# Recognizing a charged helical surface on an MPN domain

The site on this MPN domain-containing protein from Alphaproteobacteria posed a mixed chemical problem. Leucine, valine and alanine side chains on two helices lay among arginines and glutamates, beside loops with accessible backbone groups. A partner had to cover nonpolar surface while accommodating polar groups that would otherwise face water. The starting binder was a three-helix miniprotein of 84 residues.

Target sequence: MEIGTARDAERLLAPCFAGAEAEKLAILHLDGDRRAIAVDERPSCDLPLRAIVRAALEREAAGLIVAHNHPSGDPTPSPEDIEATRALAEVAARLGIQLHDHLIFAGGECTSFRALGLL

Starting binder: MRERELRRVRRFVERLPPFVADFDEIARRKRENGEEPTPHFLRTRRYVRRIRRIAELLKNGDDKEAIRLYREQMREDHKILRSR

Predicted complex (target, then binder):
């Protein structure tokens, strides 16, 4: 499946968070043509930078989209989310991997870091 | 100005060894298993080689060349960060 827009990513990733009562993280791995090659799911919203990058290297991903949920229904990125996302984008870029976006699922809605100017 | 940039180059190099080590292990394992690397994997290998070269230049006191290579890397990073 080719991921051409944030909506494409939202449609693919939303099921990962359906019925979730706790924060969880999903990582969408993309090839050089932005086709989905794998989705990894984790039970925590912490951005484990080294683990995410290692998985991308294992899968030979050219791109990533990360997503998590806020069970509270508040889609606002925390300062910690912003900081961790920027760090991931920088390290990934230095290894030739593009972080395309970070999506937050809250209250039945999806918020994009790129749309907010945070990436 | 030059001191600030040199600090950035040092931080760039200092923070990457765990990721470089992970890449080396993955590359070795894939080679041993006969896995065909993608073009993107080969491009990542080139980035890792440049990271190592920058680290070597800093160790040898060749700060000007280290900064030059770092600037090339940052231009490539900007292309990645802007591309689709």
């Amino acid at each position: 499946m080719e991921i051409g827009t944030a909506r494409d990513a939202e449609r693919l990733l939303a099921p990962c968070f359906a019925g979730a009562e706790a924060e969880k993280l999903a990582i969408l791995h993309l090839d050089g043509d932005r086709r989905a090659i794998a989705v990894d799911e984790r039970p925590s919203c912490d951005l484990p930078l080294r683990a995410i990058v290692r998985a991308a290297l294992e899968r030979e991903a050219a791109g990533l989209i990360v997503a998590h949920n806020h069970p509270s229904g508040d889609p606002t990125p925390s300062p910690e989310d912003i900081e961790a996302t920027r760090a991931l984008a920088e390290v990934a870029a230095r290894l030739g991997i593009q972080l395309h976006d970070h999506l937050i699922f809250a209250g039945g809605e999806c918020t994009s870091f790129r749309a907010l100017g945070l990436l | 100005m030059r001191e600030r940039e040199l600090r950035r180059v040092r931080r760039f190099v200092e923070r990457l060894p765990p990721f470089v080590a992970d890449f080396d292990e993955i590359a070795r394992r894939k080679r041993e298993n006969g896995e065909e690397p993608t073009p993107h994997f080969l491009r990542t290998r080139r980035y890792v080689r440049r990271i190592r070269r920058i680290a070597e230049l800093l160790k040898n006191g060749d700060d000007k060349e280290a900064i030059r290579l770092y600037r090339e890397q940052m231009r490539e990073d900007h292309k990645i960060l802007r591309s689709r």

Every structure and effect described here was computed rather than measured. Each mutant carried replacements in the binder and was compared with the parent sequence, meaning the best design up to that point.

## The binder's second helix and the periphery

In the model, H40Q, Y47N and S83G together appeared to boost binding. Gln40 kept the histidine's hydrogen bonds to the target backbone at Ala61 and Gly96. Asn47 gave up the tyrosine's contact with target Gly96 but hydrogen-bonded to the backbone of Arg94, while binder Arg43 came to rest against Gly96. Gly83 lost the serine's hydrogen bond to target Gln98. The new backbone bond may have helped, but no replacement was tested alone. All three were carried forward.

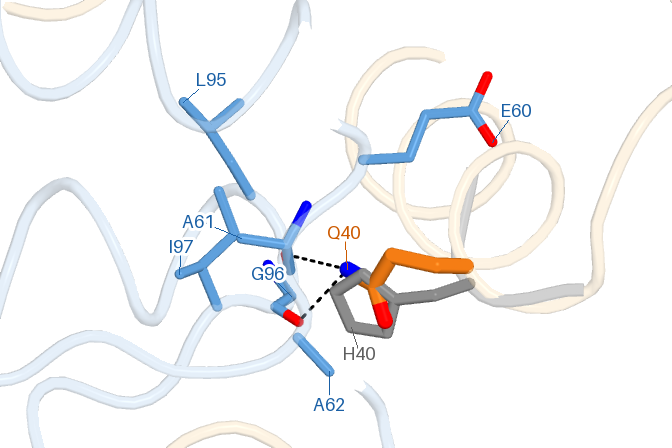
H40Q, with the old side chain gray, the new one orange, and target residues including Glu60, Ala61 and Gly96 blue. Throughout, dashed lines are the polar contacts of just the one model drawn; some don't hold up in repeat predictions, and the text doesn't count them.

The P17E mutant was expected to bind more tightly than the parent sequence. Neither proline nor glutamate made steady contact with the target, and a hydrogen bond from the binder's Ile80 backbone to target Gln98 disappeared, so the contacts did not explain the gain. Removing proline may have regularized the first helix. Glu17 joined the parent sequence.

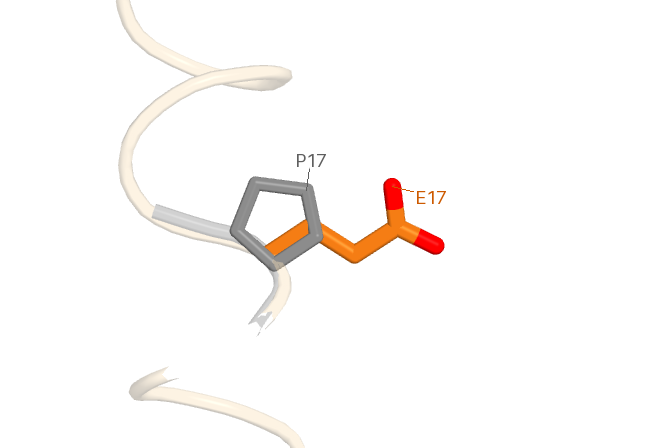
P17E, with no target residue near enough to be drawn.

## Around target Ala93 and Arg94

With F12M, L16V, D77S and L81F in place, predicted binding was about the same, and the parent sequence stood. Met12 and Val16 still lay against target Arg94. Ser77 exchanged a salt bridge for hydrogen bonds to that arginine and the target's Ala93 backbone, perhaps an even trade. Phe81 touched target Ala89 but no longer Ala93.

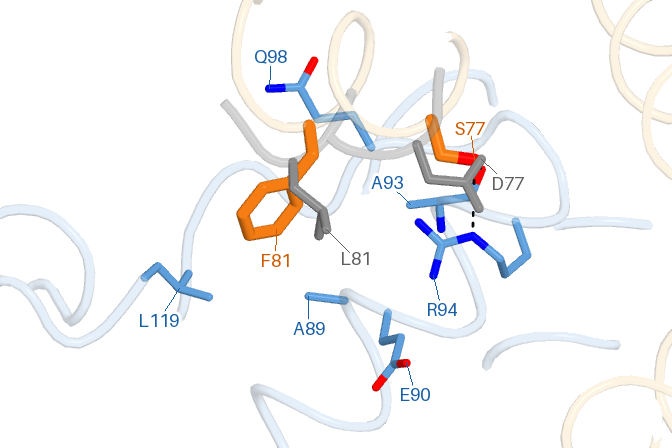
L81F and D77S near target Ala89, Ala93, Arg94 and Gln98.

D22S, R43Y, M74D and I80F pushed predicted binding essentially nowhere and were set aside. Ser22 forfeited salt bridges to target Arg50 and Arg54, whereas Asp74 formed one with Arg94. Tyr43 stayed against target Gly96, and Phe80 reached additionally to target Ile97. Gains and losses may have cancelled.

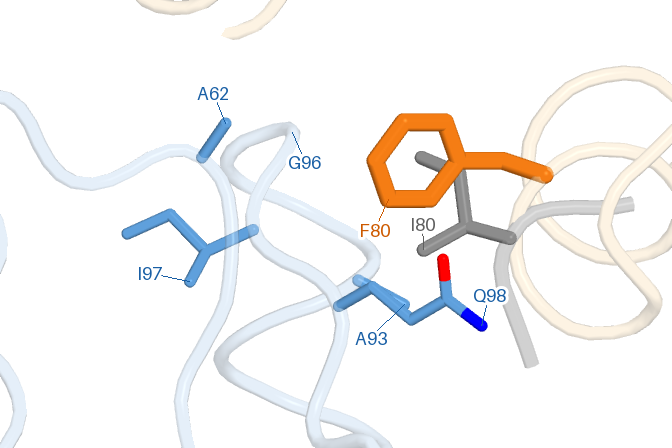
I80F beside target Ala93, Gly96, Ile97 and Gln98.

## The nonpolar patch at target Val53 and Val91

By the calculation, F19Y, R29A and I80Y appeared neutral, and none was retained. Tyr19 still covered target Arg50, Val53 and Val91, exchanging Leu49 for Leu95. Ala29 removed both a salt bridge to target Glu58 and a like-charge approach to Arg54, possibly offsetting effects. Tyr80 added contact with target Ile97.

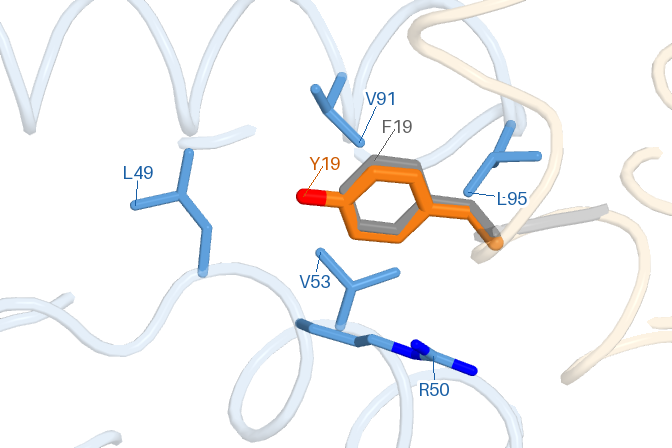
F19Y among target Leu49, Arg50, Val53, Val91 and Leu95.

The mutant carrying F19H, R43E and I80T was expected to bind about as tightly as the parent sequence, which was kept. His19 held the phenylalanine's contacts except target Leu49, Glu43 only grazed target Gly96, and Thr80 retained just target Ala93. A smaller, more polar ring thus seemed tolerable over the valines.

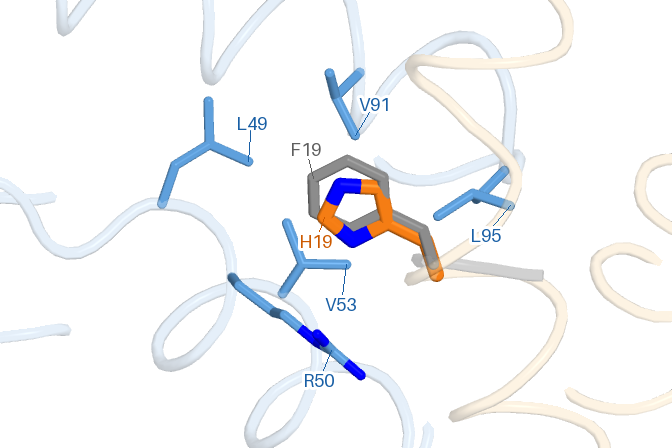
F19H among target Leu49, Arg50, Val53, Val91 and Leu95.

With F19K, E35I, F41V and D77N in place, modelled binding was weaker, and the mutant was dropped. Lys19 put a charged side chain against target Val53, Val91 and Leu95, where shedding water was probably costly. Asn77 lost the salt bridge to target Arg94. Ile35 removed a like charge near target Glu60 and Val41 leaned on that glutamate, but binder Lys30 and Thr38 lost their packing against it. The blame could not be assigned to one replacement.

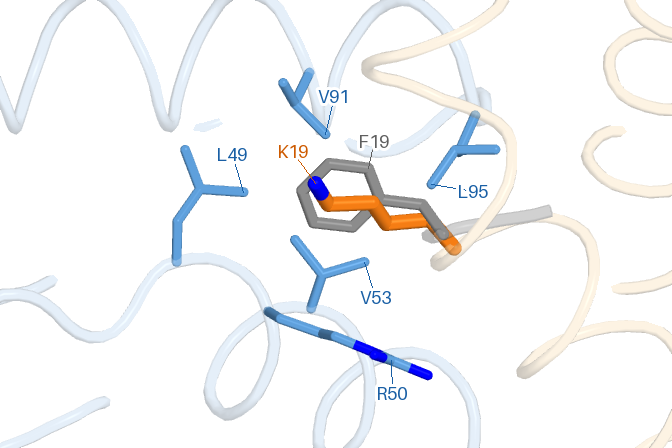
F19K among target Leu49, Arg50, Val53, Val91 and Leu95.

## The polar rim and the binder's third helix

R84L left predicted binding basically where it was and was not adopted. The terminal arginine had only brushed target Gln98, and leucine found no steady partner, so little seemed at stake there.

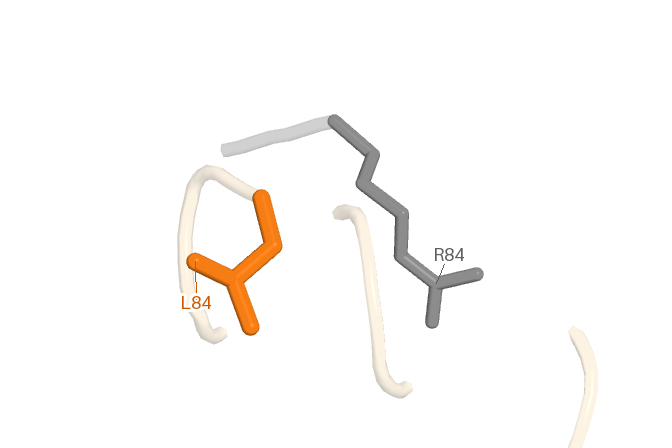
R84L, with no target residue near enough to be drawn.

In the model, E25R, E35R and Q73R appeared neutral, leaving the parent sequence unchanged. Arg25 lost the salt bridge to target Arg54 and approached the like charge of Arg50. Arg73 gave up a hydrogen bond to the target's Arg94 backbone. Arg35 removed an acidic neighbour of target Glu60, which may have compensated, although the contacts did not fully explain the tolerance.

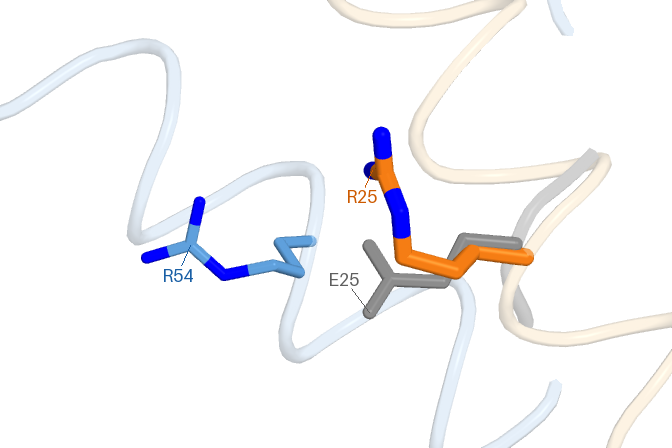
E25R beside target Arg54.

The E25D, N47M and Q73Y mutant was expected to match the parent sequence in binding and was not kept. The shorter Asp25 still paired with target Arg54. Met47 lost the asparagine's hydrogen bond to the target's Arg94 backbone, whereas Tyr73 preserved the glutamine's and added packing on that residue, perhaps making up the difference.

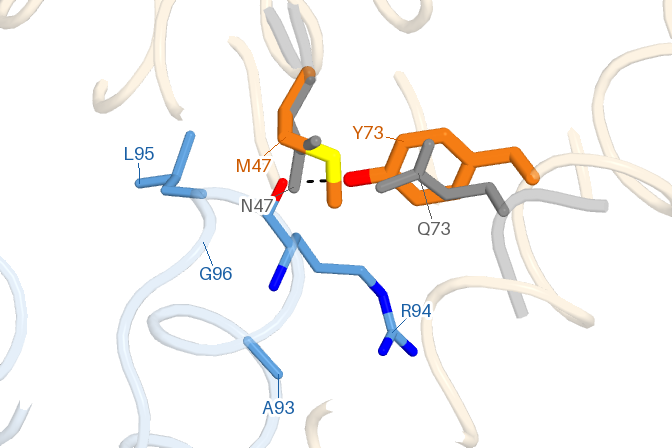
N47M and Q73Y near target Ala93, Arg94, Leu95 and Gly96.

With I80T alone in place, computed binding was about the same, so isoleucine stayed. Threonine kept contact with target Ala93 and Gln98 but not Gly96, and the backbone of binder Gly83 gained a hydrogen bond to Gln98. A large hydrophobic side chain seemed unnecessary here.

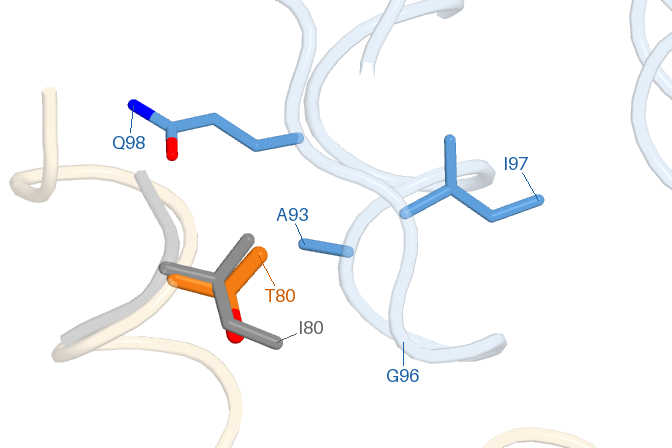
I80T beside target Ala93, Gly96, Ile97 and Gln98.

## The target's charged side chains and their neighbours

L16E, K30V and I51M pushed predicted binding downward and were discarded. Glu16 gained a salt bridge to target Arg94, and Met51 settled against the same arginine. Lys30, however, had paired with target Glu60 and hydrogen-bonded to the backbone of Glu58, and the short, uncharged valine could do neither. That loss plausibly outweighed the new ion pair, though it was not isolated.

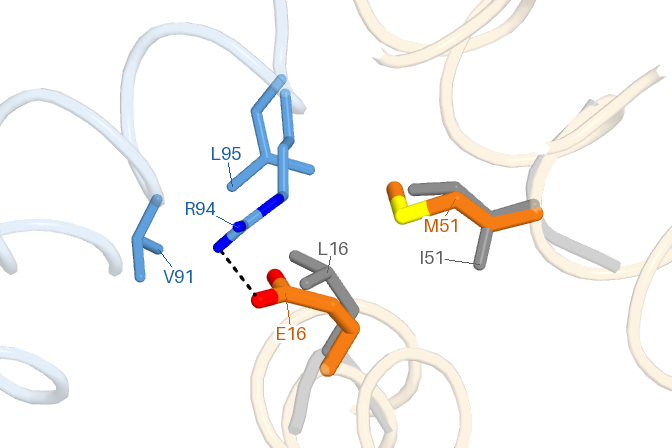
L16E and I51M near target Val91, Arg94 and Leu95.

By the calculation, L16T, F23L, D77T and R84E appeared to compromise binding severely. Thr16 and Leu23 still met target Arg94 and Leu57 respectively, and Glu84 had no steady partner. Thr77 lost the salt bridge to Arg94. In addition, binder Asn47 lost its hold on that arginine, and binder Thr44 its packing against target Leu95. The second helix may have become less well seated, but the contacts did not single out a cause for so large a drop.

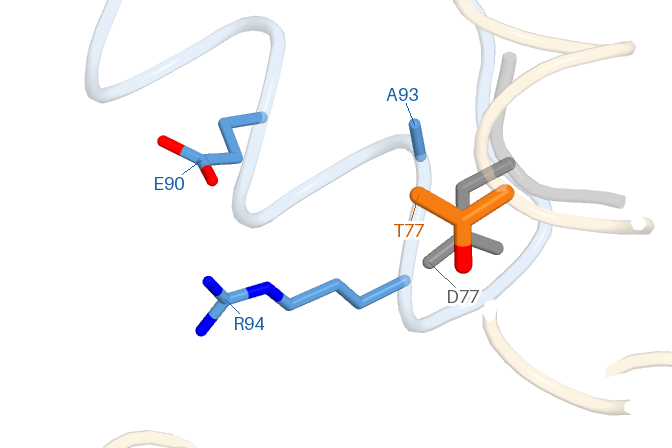
D77T near target Glu90, Ala93 and Arg94.

The mutant with R15K, E35D and F41L was expected to bind about as well as the parent sequence and went no further. Lys15 preserved the arginine's salt bridge to target Glu90, as suited a conserved charge. Asp35 no longer sat close to target Glu60, and Leu41 pressed against that glutamate where phenylalanine had only skimmed it.

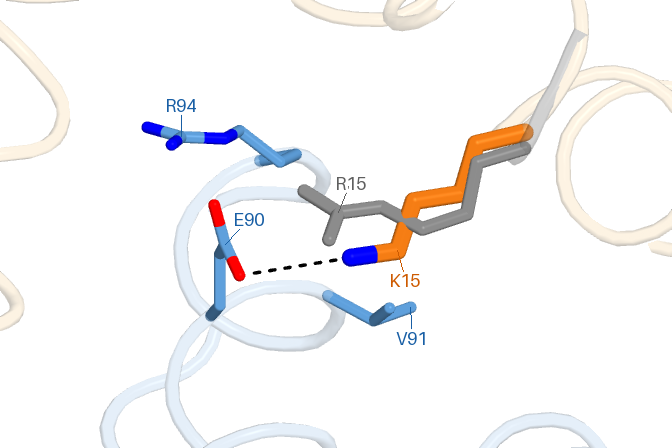
R15K near target Glu90, Val91 and Arg94.

With I80L in place, modelled binding was essentially unchanged, and the parent sequence remained. Leucine covered target Ala93 and Gly96 but lost Gln98, again suggesting that side-chain shape mattered little at this position.

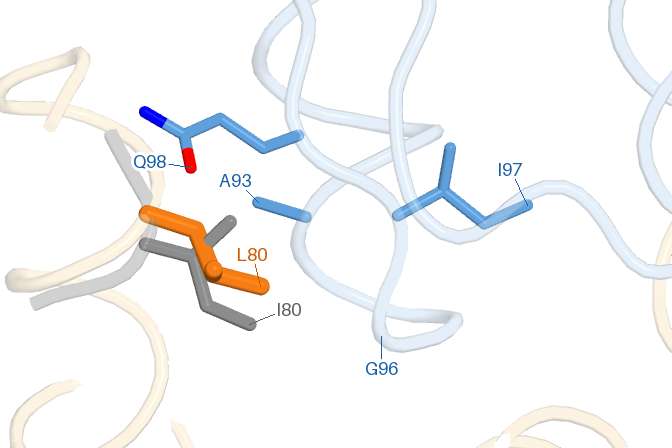
I80L beside target Ala93, Gly96, Ile97 and Gln98.

F23Y, E25Y, K30L and R43K drove predicted binding down and were rejected. Tyr23 and Lys43 kept their respective contacts with target Leu57 and Gly96. Tyr25 lost the salt bridge to target Arg54, and Leu30 lost the lysine's bonds to target Glu58 and Glu60. Because an earlier mutant had tolerated charge reversal at binder position 25, the loss of Lys30 seemed the likelier cause, although Tyr23 could not be cleared.

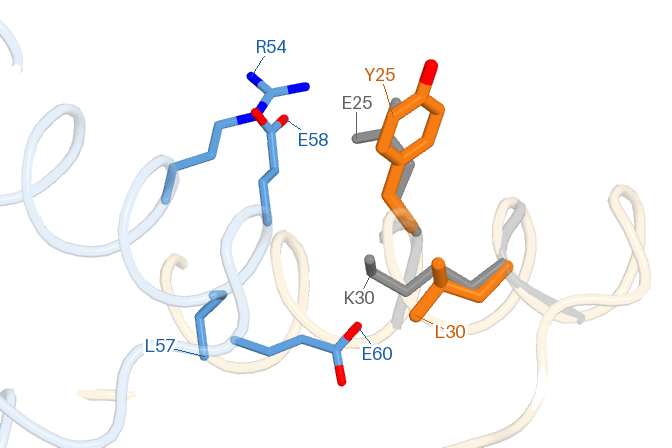
K30L and E25Y near target Arg54, Leu57, Glu58 and Glu60.

## The target's helix end and loop, Val91 to Gln98

In the model, R15M, I80F and G83P appeared neutral and were not taken up. Met15 traded a salt bridge with target Glu90 for nonpolar contact with Val91. Phe80 again extended to target Ile97 without evident benefit, and Pro83 made only glancing contact with the target.

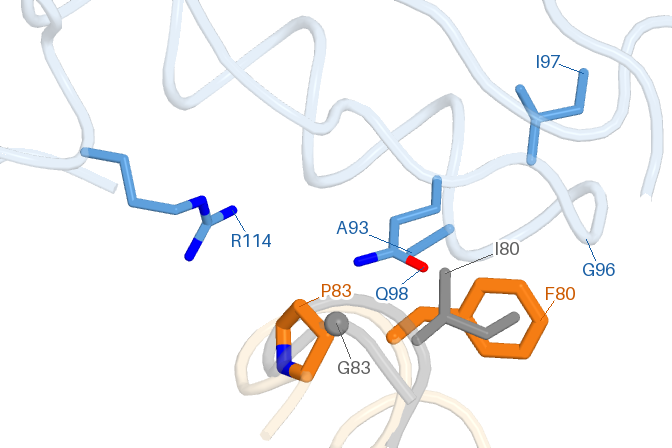
I80F and G83P near target Ala93, Gly96, Ile97, Gln98 and Arg114.

The mutant combining L16M, T38S, M74L and I80T was expected to bind more tightly than the parent sequence. Where leucine had touched only target Arg94, Met16 also reached Val91 and Leu95. Ser38 kept a hydrogen bond to target Glu60 and added one from its backbone. Leu74 withdrew from Arg94, and binder Asn47 lost its hydrogen bond there. Thr80 spanned target Ala93 and Gly96 through Gln98. Since I80T alone had been neutral, methionine's reach or serine's bonding more plausibly supplied the gain, though neither was isolated. All four replacements were kept.

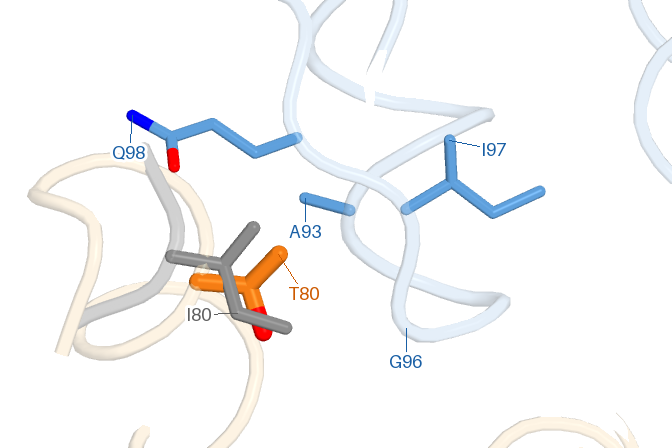
I80T with target Ala93, Gly96, Ile97 and Gln98.

## The interface as a whole

The best design carried L16M, P17E, T38S, H40Q, Y47N, M74L, I80T and S83G. It was predicted to bind far better than the starting binder, and its interface was modelled with confidence.

Final binder: MRERELRRVRRFVERMEPFVADFDEIARRKRENGEEPSPQFLRTRRNVRRIRRIAELLKNGDDKEAIRLYREQLREDHKTLRGR

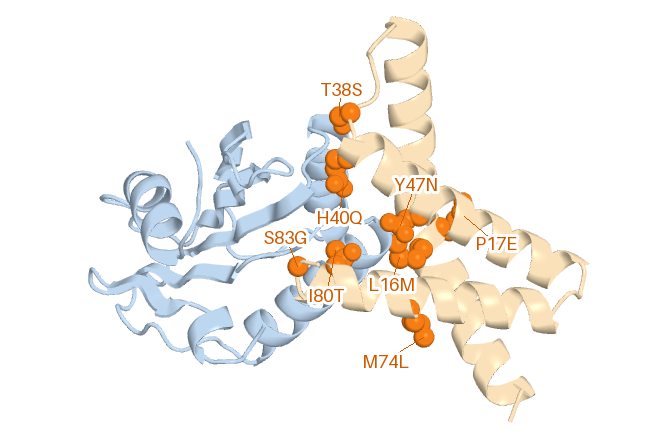
The final complex, with the target pale blue, the binder pale orange and side chains that differ from the start as orange spheres.

The predictions favored a first helix that covered the target's nonpolar surface: flexible methionine at binder position 16 against target Val91, Arg94 and Leu95, an aromatic ring at 19 over target Val53 and Val91, and phenylalanine at 23 on target Leu57. Just outside the contact area, glutamate was preferred to proline at binder position 17.

At the target's Glu58 and Glu60, the favored design offered lysine at 30 and a small hydroxyl side chain at 38. Binder Gln40, Thr44 and Gln73 supplied neutral hydrogen-bonding groups to the target backbone from Arg94 to Gly96, with binder Asn47 and Asp77 alongside. Salt bridges from binder positions 22, 25 and 29 each seemed dispensable in the combinations tried, and position 80 accepted small polar, aliphatic and aromatic residues alike.

The predictions argued most consistently against nonpolar replacement of binder Lys30. They also counselled caution over lysine at 19 and over replacing Phe23, although all of these warnings came from mutants with several replacements.